Student: The target is a bacterial RelE/ParE family toxin from a type II toxin-antitoxin system: MSLFTVLFTRSAKKDIDKLDSITKKRLKKKLEIYSQDPLPYSKKLVNSKVGEYRWRIGNHRVVFDLDQDKKQIVVLRI

The starting design is a 76-residue minibinder: MTAIDAFFDAIEDPERFAAFERRARRLVRRARRLGLSDDDVIRDGPVVVRRRRGGGFVAPDPDDYEDFLFVFDDDQ

Co-folded model of the target and the binder:
């Protein structure tokens, strides 16, 4: 089983609260898809103090850390 | 229902999310008393607390929730 658990930081939740309902639905749908295999569509962030990787979803960047040992995706910012 | 579904449903209900946050704060206080390291993960029902890996952040203070992680897991 290759399912990753998606965890949300408090900052990520605050970012999500600012989104309109259409954008939230798109975000949720993309998260469900990308969490099954998080790296192929990601870009590694170089010299970032915010996080390790990002996905692009519409006009938003989802910044996350990845823990492969614990099978966790930690969403930091959107 | 996935964990992602559960999270998005919970954030639409301020009272449910406030209850979730109260449990998370209690868990953070307990984690601080136990002296957990950056790699530690603890769980109390649907609440998961984890410090950010890589040593860039230490959260010994309950008020530093920004690096604490939430999971709503109905499979418990």

Where do they meet?

Tutor: All structures and outcomes here are computed, not measured. The binder's first helix lies against a hydrophobic patch including target Val6, Phe8, Ile16 and Leu31, bordered by lysines. Its second helix reaches target Arg10 and Lys13, and its fourth strand pairs with the target's backbone at Phe8.

Student: What happens with asparagine in place of Asp64, glycine in place of Asp67, tyrosine in place of Phe70 and aspartate in place of Gln76?

Tutor: Predicted binding is much stronger, and this becomes the baseline for comparison. The pose shifts: binder Leu69 and Val71 take over from their strand neighbour, position 70, in hydrogen-bonding to target Phe8's backbone. Tyr70 keeps the contact with target Arg10 and adds Lys13. Of the three loop swaps, only Asp76 touches the target, at Arg10. Better strand pairing may help, but no single swap can be credited.

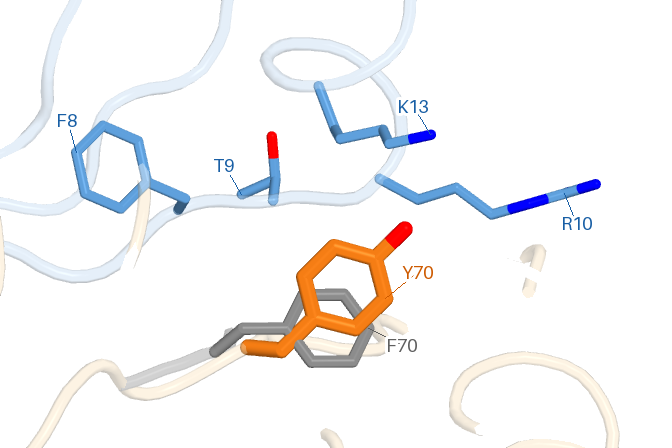
Tyrosine (orange) in place of Phe70 (gray), with target Phe8, Thr9, Arg10 and Lys13 in blue. The close-ups each come from a single predicted structure, whose polar contacts are dashed; a bond that most other predictions lack is treated as absent in the text.

Student: And isoleucine in place of Phe8, tyrosine in place of both Arg52 and Leu69, and serine in place of Val71?

Tutor: That design ranks far lower, with no reliable pose. In the baseline, binder Phe8 reaches from the first helix to target Ile16, Leu27 and Leu31, while Val71 rests on target Leu7 and Thr9. Smaller side chains may leave these surfaces poorly covered.

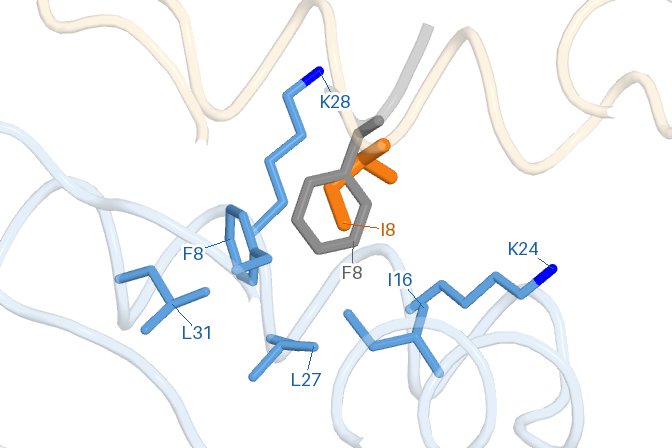
Isoleucine in place of binder Phe8, with target Phe8, Ile16, Leu27 and Leu31.

Student: What about asparagine in place of Tyr70 alone?

Tutor: It is a much poorer predicted binder and cannot be placed with confidence. The ring lies along target Arg10 and Lys13, and a short amide probably cannot cover their long side chains.

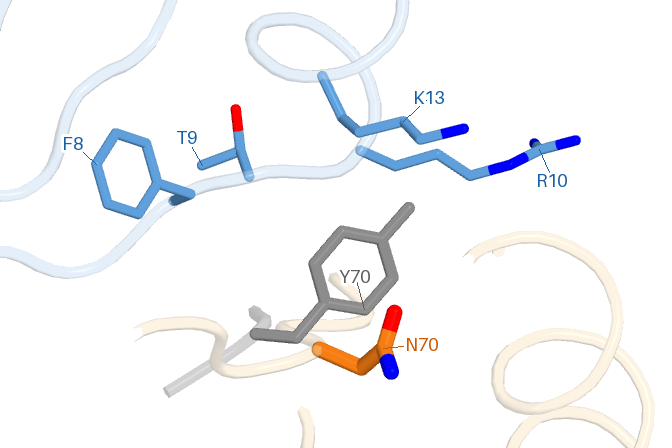
Asparagine in place of Tyr70, overlaid on the baseline pose beside target Arg10 and Lys13.

Student: How about leucine in place of Ile4, aspartate in place of Glu12, phenylalanine in place of Leu69 and glutamine in place of Asp76?

Tutor: The modelled interface deteriorates sharply. In the first helix, Leu4 adds a contact with target Phe8, and Asp12 keeps the salt bridge to target Lys24. However, Phe69 loses the backbone bond, Gln76 only grazes target Arg10, and binder Phe8 leaves target Phe8 and Ile16. Any of these losses could contribute.

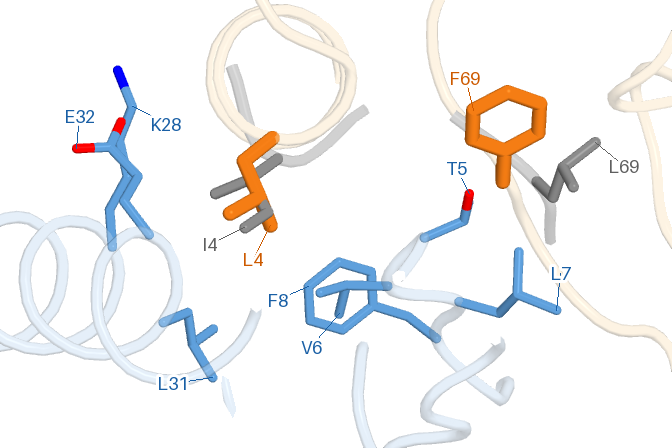
Leucine in place of Ile4 and phenylalanine in place of Leu69, with target Val6, Leu7, Phe8 and Leu31.

Student: And proline in place of Asp5, arginine in place of Glu12, glutamine in place of Phe17 and tryptophan in place of Tyr70?

Tutor: Predicted binding is far weaker, and the pose is uncertain. The swaps remove the acids that pair with target Lys28 and Lys24, along with a second-helix ring resting on target Lys13. Proline may also distort the first helix.

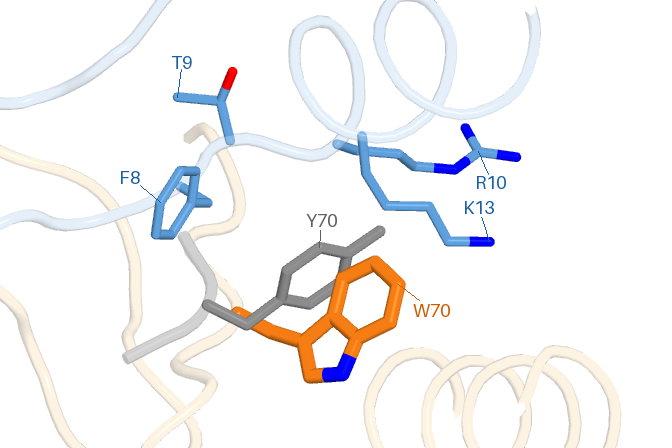
Tryptophan in place of Tyr70, overlaid on the baseline pose near target Arg10 and Lys13.

Student: What of alanine in place of Ile11, isoleucine in place of both Glu21 and Val71, and arginine in place of Tyr70?

Tutor: These are expected to reduce affinity greatly, and no dependable pose emerges. Binder Ile11 normally touches target Lys13, and Glu21 pairs with target Arg10. Removing that acid while adding a positive charge nearby plausibly suits this basic patch badly.

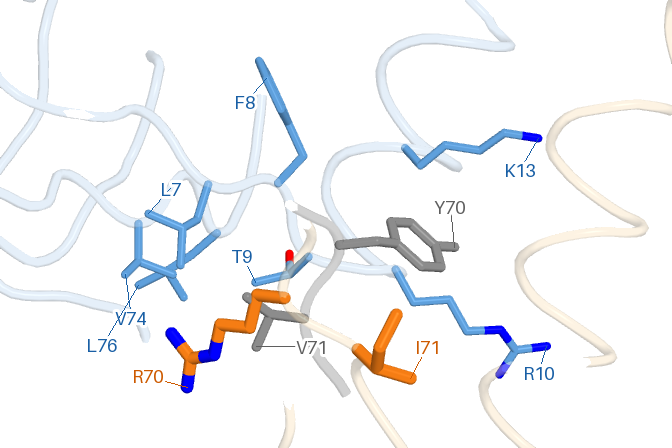
Isoleucine in place of Val71 and arginine in place of Tyr70, overlaid on the baseline pose with target Leu7, Thr9, Arg10 and Lys13.

Student: What does phenylalanine in place of Pro62 do?

Tutor: The design ranks far lower. Neither residue at this loop position makes lasting contact with the target. Binder Phe8 loses touch with target Ile16, but the contacts offer no clear explanation.

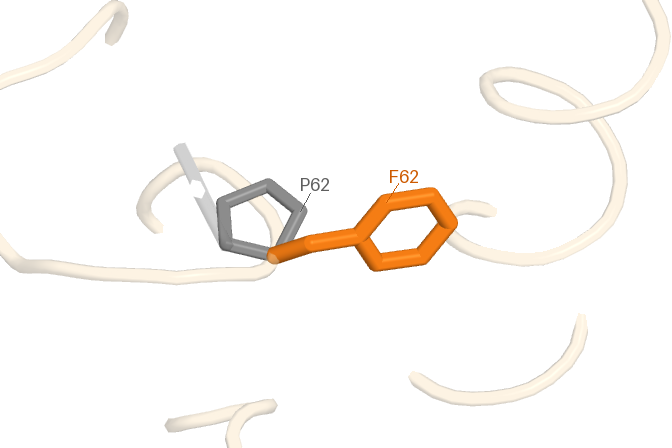
Phenylalanine in place of Pro62, with no target residue close enough to draw.

Student: And leucine in place of Ile4 by itself?

Tutor: Predicted binding is much weaker. Leucine retains target Val6, Leu31 and Glu32 and adds target Phe8, yet binder Phe8 again loses target Phe8 and Ile16. Its different branching seems to disturb the ring one helical turn away, so gaining a contact can cost others.

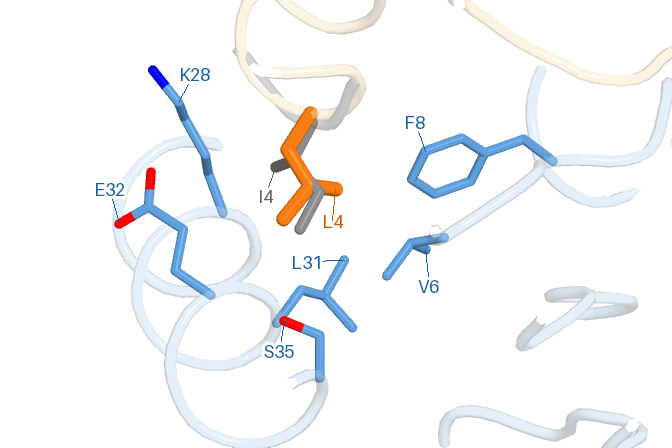
Leucine in place of Ile4, with target Val6, Phe8, Leu31 and Glu32.

Student: How does tyrosine in place of Leu69 fare alone?

Tutor: Predicted binding is about the same, and the baseline stays. Tyrosine preserves both the contact with target Leu7 and the backbone bond to target Phe8, suggesting some freedom in this side chain when strand pairing survives.

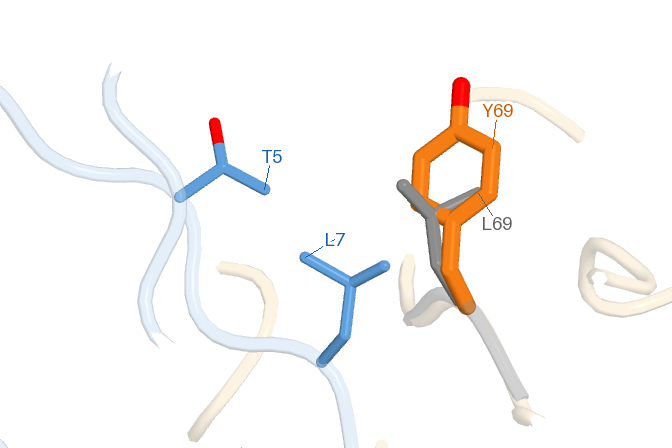
Tyrosine in place of Leu69, beside target Thr5 and Leu7.

Student: What about leucine in place of both Ile4 and Tyr70, aspartate in place of Glu12 and glutamate in place of Val41?

Tutor: This is a far poorer predicted binder, without a trustworthy pose. Val41, in the first strand, has no stable target contact to lose. Leu4 is already costly alone, and removing the ring against target Arg10 and Lys13 may compound that.

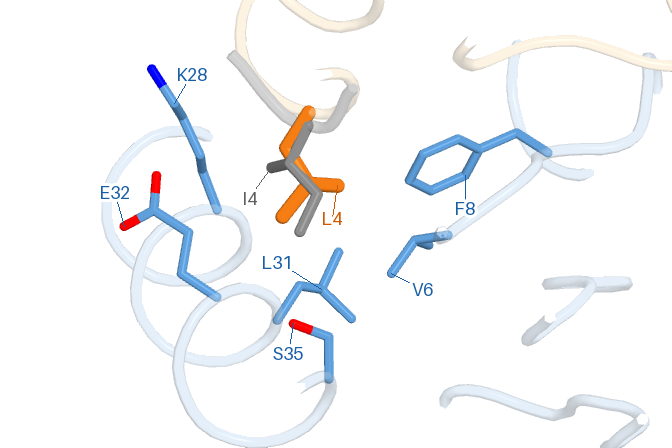
Leucine in place of Ile4, among target Val6, Phe8, Leu31 and Glu32.

Student: And aspartate in place of both Ile4 and Gly54, with tyrosine in place of both Phe8 and Arg25?

Tutor: It ranks much lower, and its placement is unresolved. Binder Ile4 and Phe8 both touch target Leu31 in the hydrophobic patch. Burying a charge or hydroxyl there is probably costly, though the other swaps may matter too.

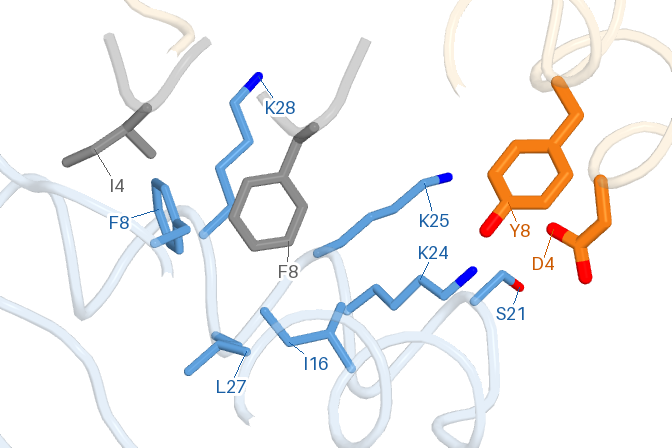
Tyrosine in place of Phe8 and aspartate in place of Ile4, overlaid on the baseline pose with target Phe8, Ile16, Leu27 and Lys28.

Student: How about alanine in place of Ile4, threonine in place of both Arg25 and Val58, and methionine in place of Arg53?

Tutor: Expected affinity falls steeply, with no convincing pose. Binder Arg25 and Arg53 sit near the like charges of target Arg10 and Lys70, but removing them does not rescue this combination. Alanine may be too small to fill isoleucine's space.

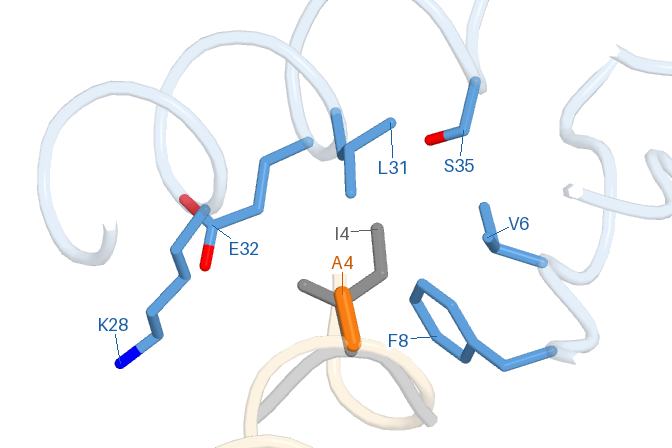
Alanine in place of Ile4, with target Val6, Phe8, Leu31 and Glu32.

Student: What of glutamate in place of Ala3, tyrosine in place of Phe7, leucine in place of Glu21 and glycine in place of Asp76?

Tutor: Predicted binding is far weaker, and the pose is doubtful. Phe7, in the first helix, nestles against target Phe8, Lys13 and Ile16, where added polarity may fit poorly. The design also gives up the acids beside target Arg10.

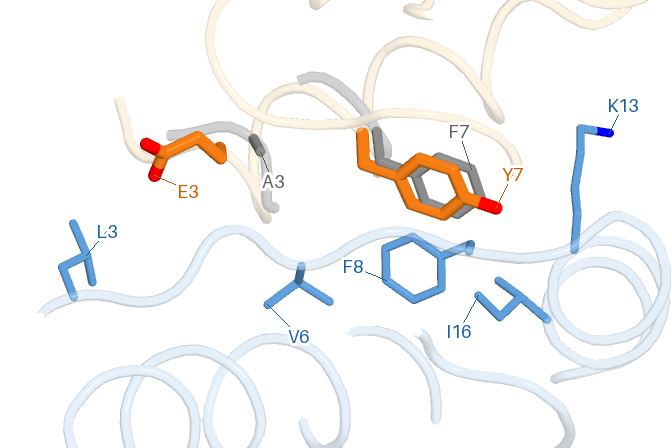
Tyrosine in place of Phe7 and glutamate in place of Ala3, with target Val6, Phe8, Lys13 and Ile16.

Student: And threonine in place of Ile11, histidine in place of both Phe17 and Tyr70, and alanine in place of Val58?

Tutor: That is a much poorer predicted binder, lacking a reliable pose. Binder Ile11, Phe17 and Tyr70 all touch target Lys13. Smaller, more polar residues may cover its hydrocarbon stem less well.

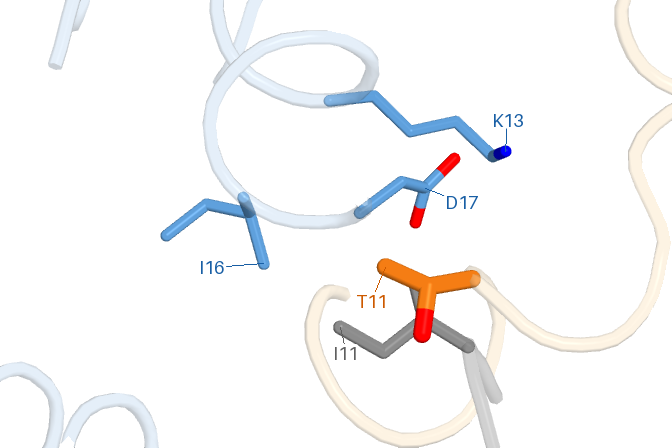
Threonine in place of Ile11, near target Lys13, Ile16 and Asp17.

Student: What does glutamate in place of Arg52 do?

Tutor: The modelled interface deteriorates greatly. This second-strand arginine only brushes target Leu7, Gln72 and Val74, and glutamate makes no lasting contact. Binder Phe8 also loses target Ile16, but such small changes leave the size of the drop unexplained.

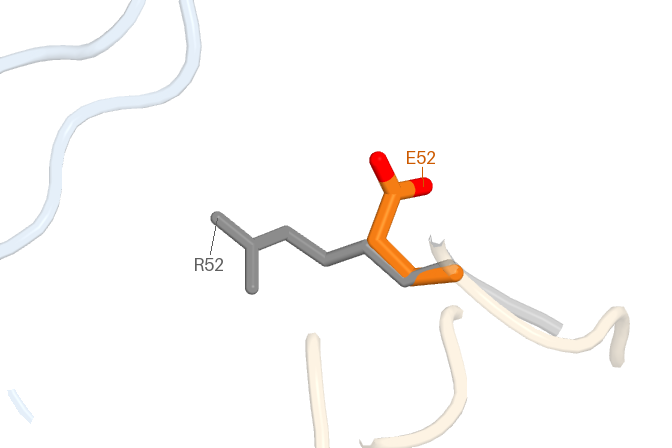
Glutamate in place of Arg52, with the old binder overlaid on the new pose and no target residue close enough to draw.

Student: And glutamine in place of Glu21?

Tutor: It is expected to reduce affinity sharply. The second helix loses its salt bridge to target Arg10, which glutamine hardly reaches, and binder Phe8 loses some packing. Since the two side chains are similar in size, the charge probably matters.

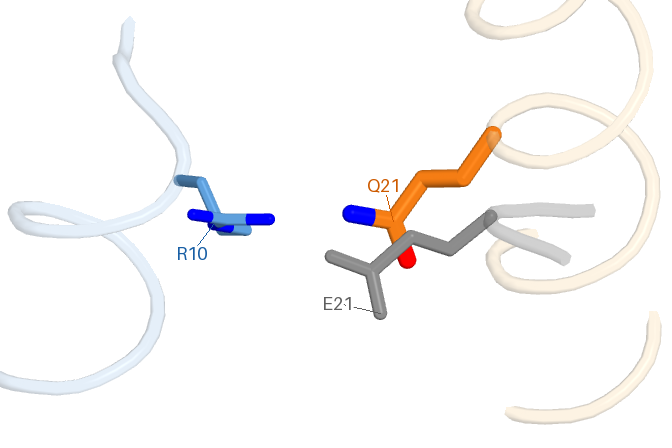
Glutamine in place of Glu21, with target Arg10.

Student: What about histidine in place of Asp5, glutamate in place of Arg25, tyrosine in place of Arg52 and aspartate in place of Tyr70?

Tutor: The design ranks far lower. In a shifted pose, Asp70 forms a salt bridge with target Arg10, and Tyr52 hydrogen-bonds to target Asp65. But position 70 loses target Lys13, Val71 leaves target Leu7, and His5 trades the salt bridge with target Lys28 for hydrogen bonds. The new contacts apparently cannot offset the losses.

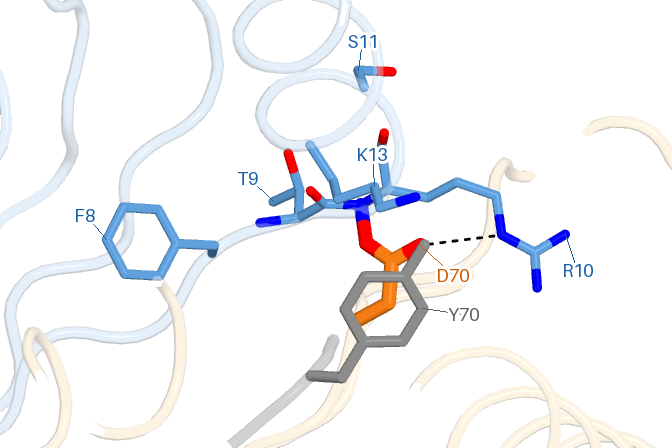
Aspartate in place of Tyr70, with target Arg10, Ser11 and Lys13.

Student: How does glutamate in place of Asp73 fare?

Tutor: The modelled interface improves, and the swap joins the baseline. In the loop after the fourth strand, aspartate has no stable target contact, whereas glutamate rests against target Thr9. Its extra methylene probably supplies the reach while preserving the charge.

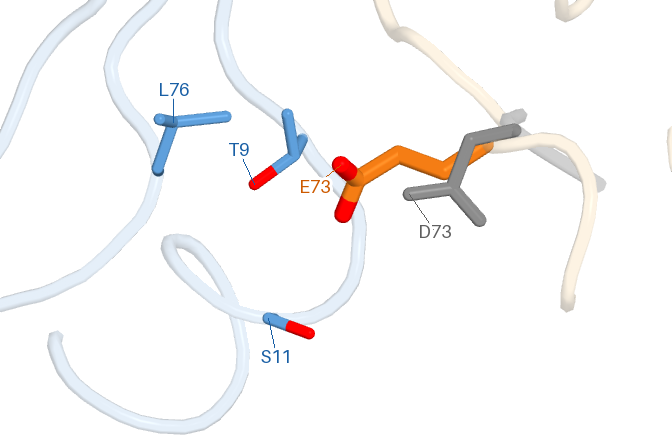
Glutamate in place of Asp73, with target Thr9, Ser11 and Leu76.

Student: Which design is best overall?

Tutor: The one carrying Asn64, Gly67, Tyr70, Glu73 and Asp76, which ranks far above the start and has a confidently predicted interface: MTAIDAFFDAIEDPERFAAFERRARRLVRRARRLGLSDDDVIRDGPVVVRRRRGGGFVAPDPDNYEGFLYVFEDDD

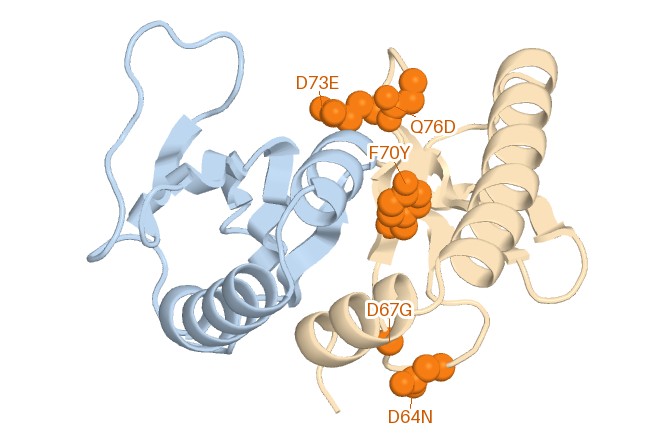
The final complex, with the target pale blue, the binder pale orange and side chains that differ from the start as orange spheres.

Student: So what does this target want from a binder?

Tutor: The predictions favor a hydrophobic helix face of Ile4, Phe7, Phe8 and Ile11, with Asp5 and Glu12 pairing with target Lys28 and Lys24. They favor backbone pairing through binder positions 69 and 71, with leucine or tyrosine at 69, and glutamate at 73 reaching target Thr9. Around target Arg10 and Lys13, they favor the rings of binder Tyr70 and Phe17 and the acids Glu21 and Asp76.

Single swaps give the clearest evidence on what to avoid: changing Ile4's branching, neutralizing Glu21 or replacing Tyr70 with a small polar residue. They also favor keeping Pro62 and Arg52, although these contribute little direct contact.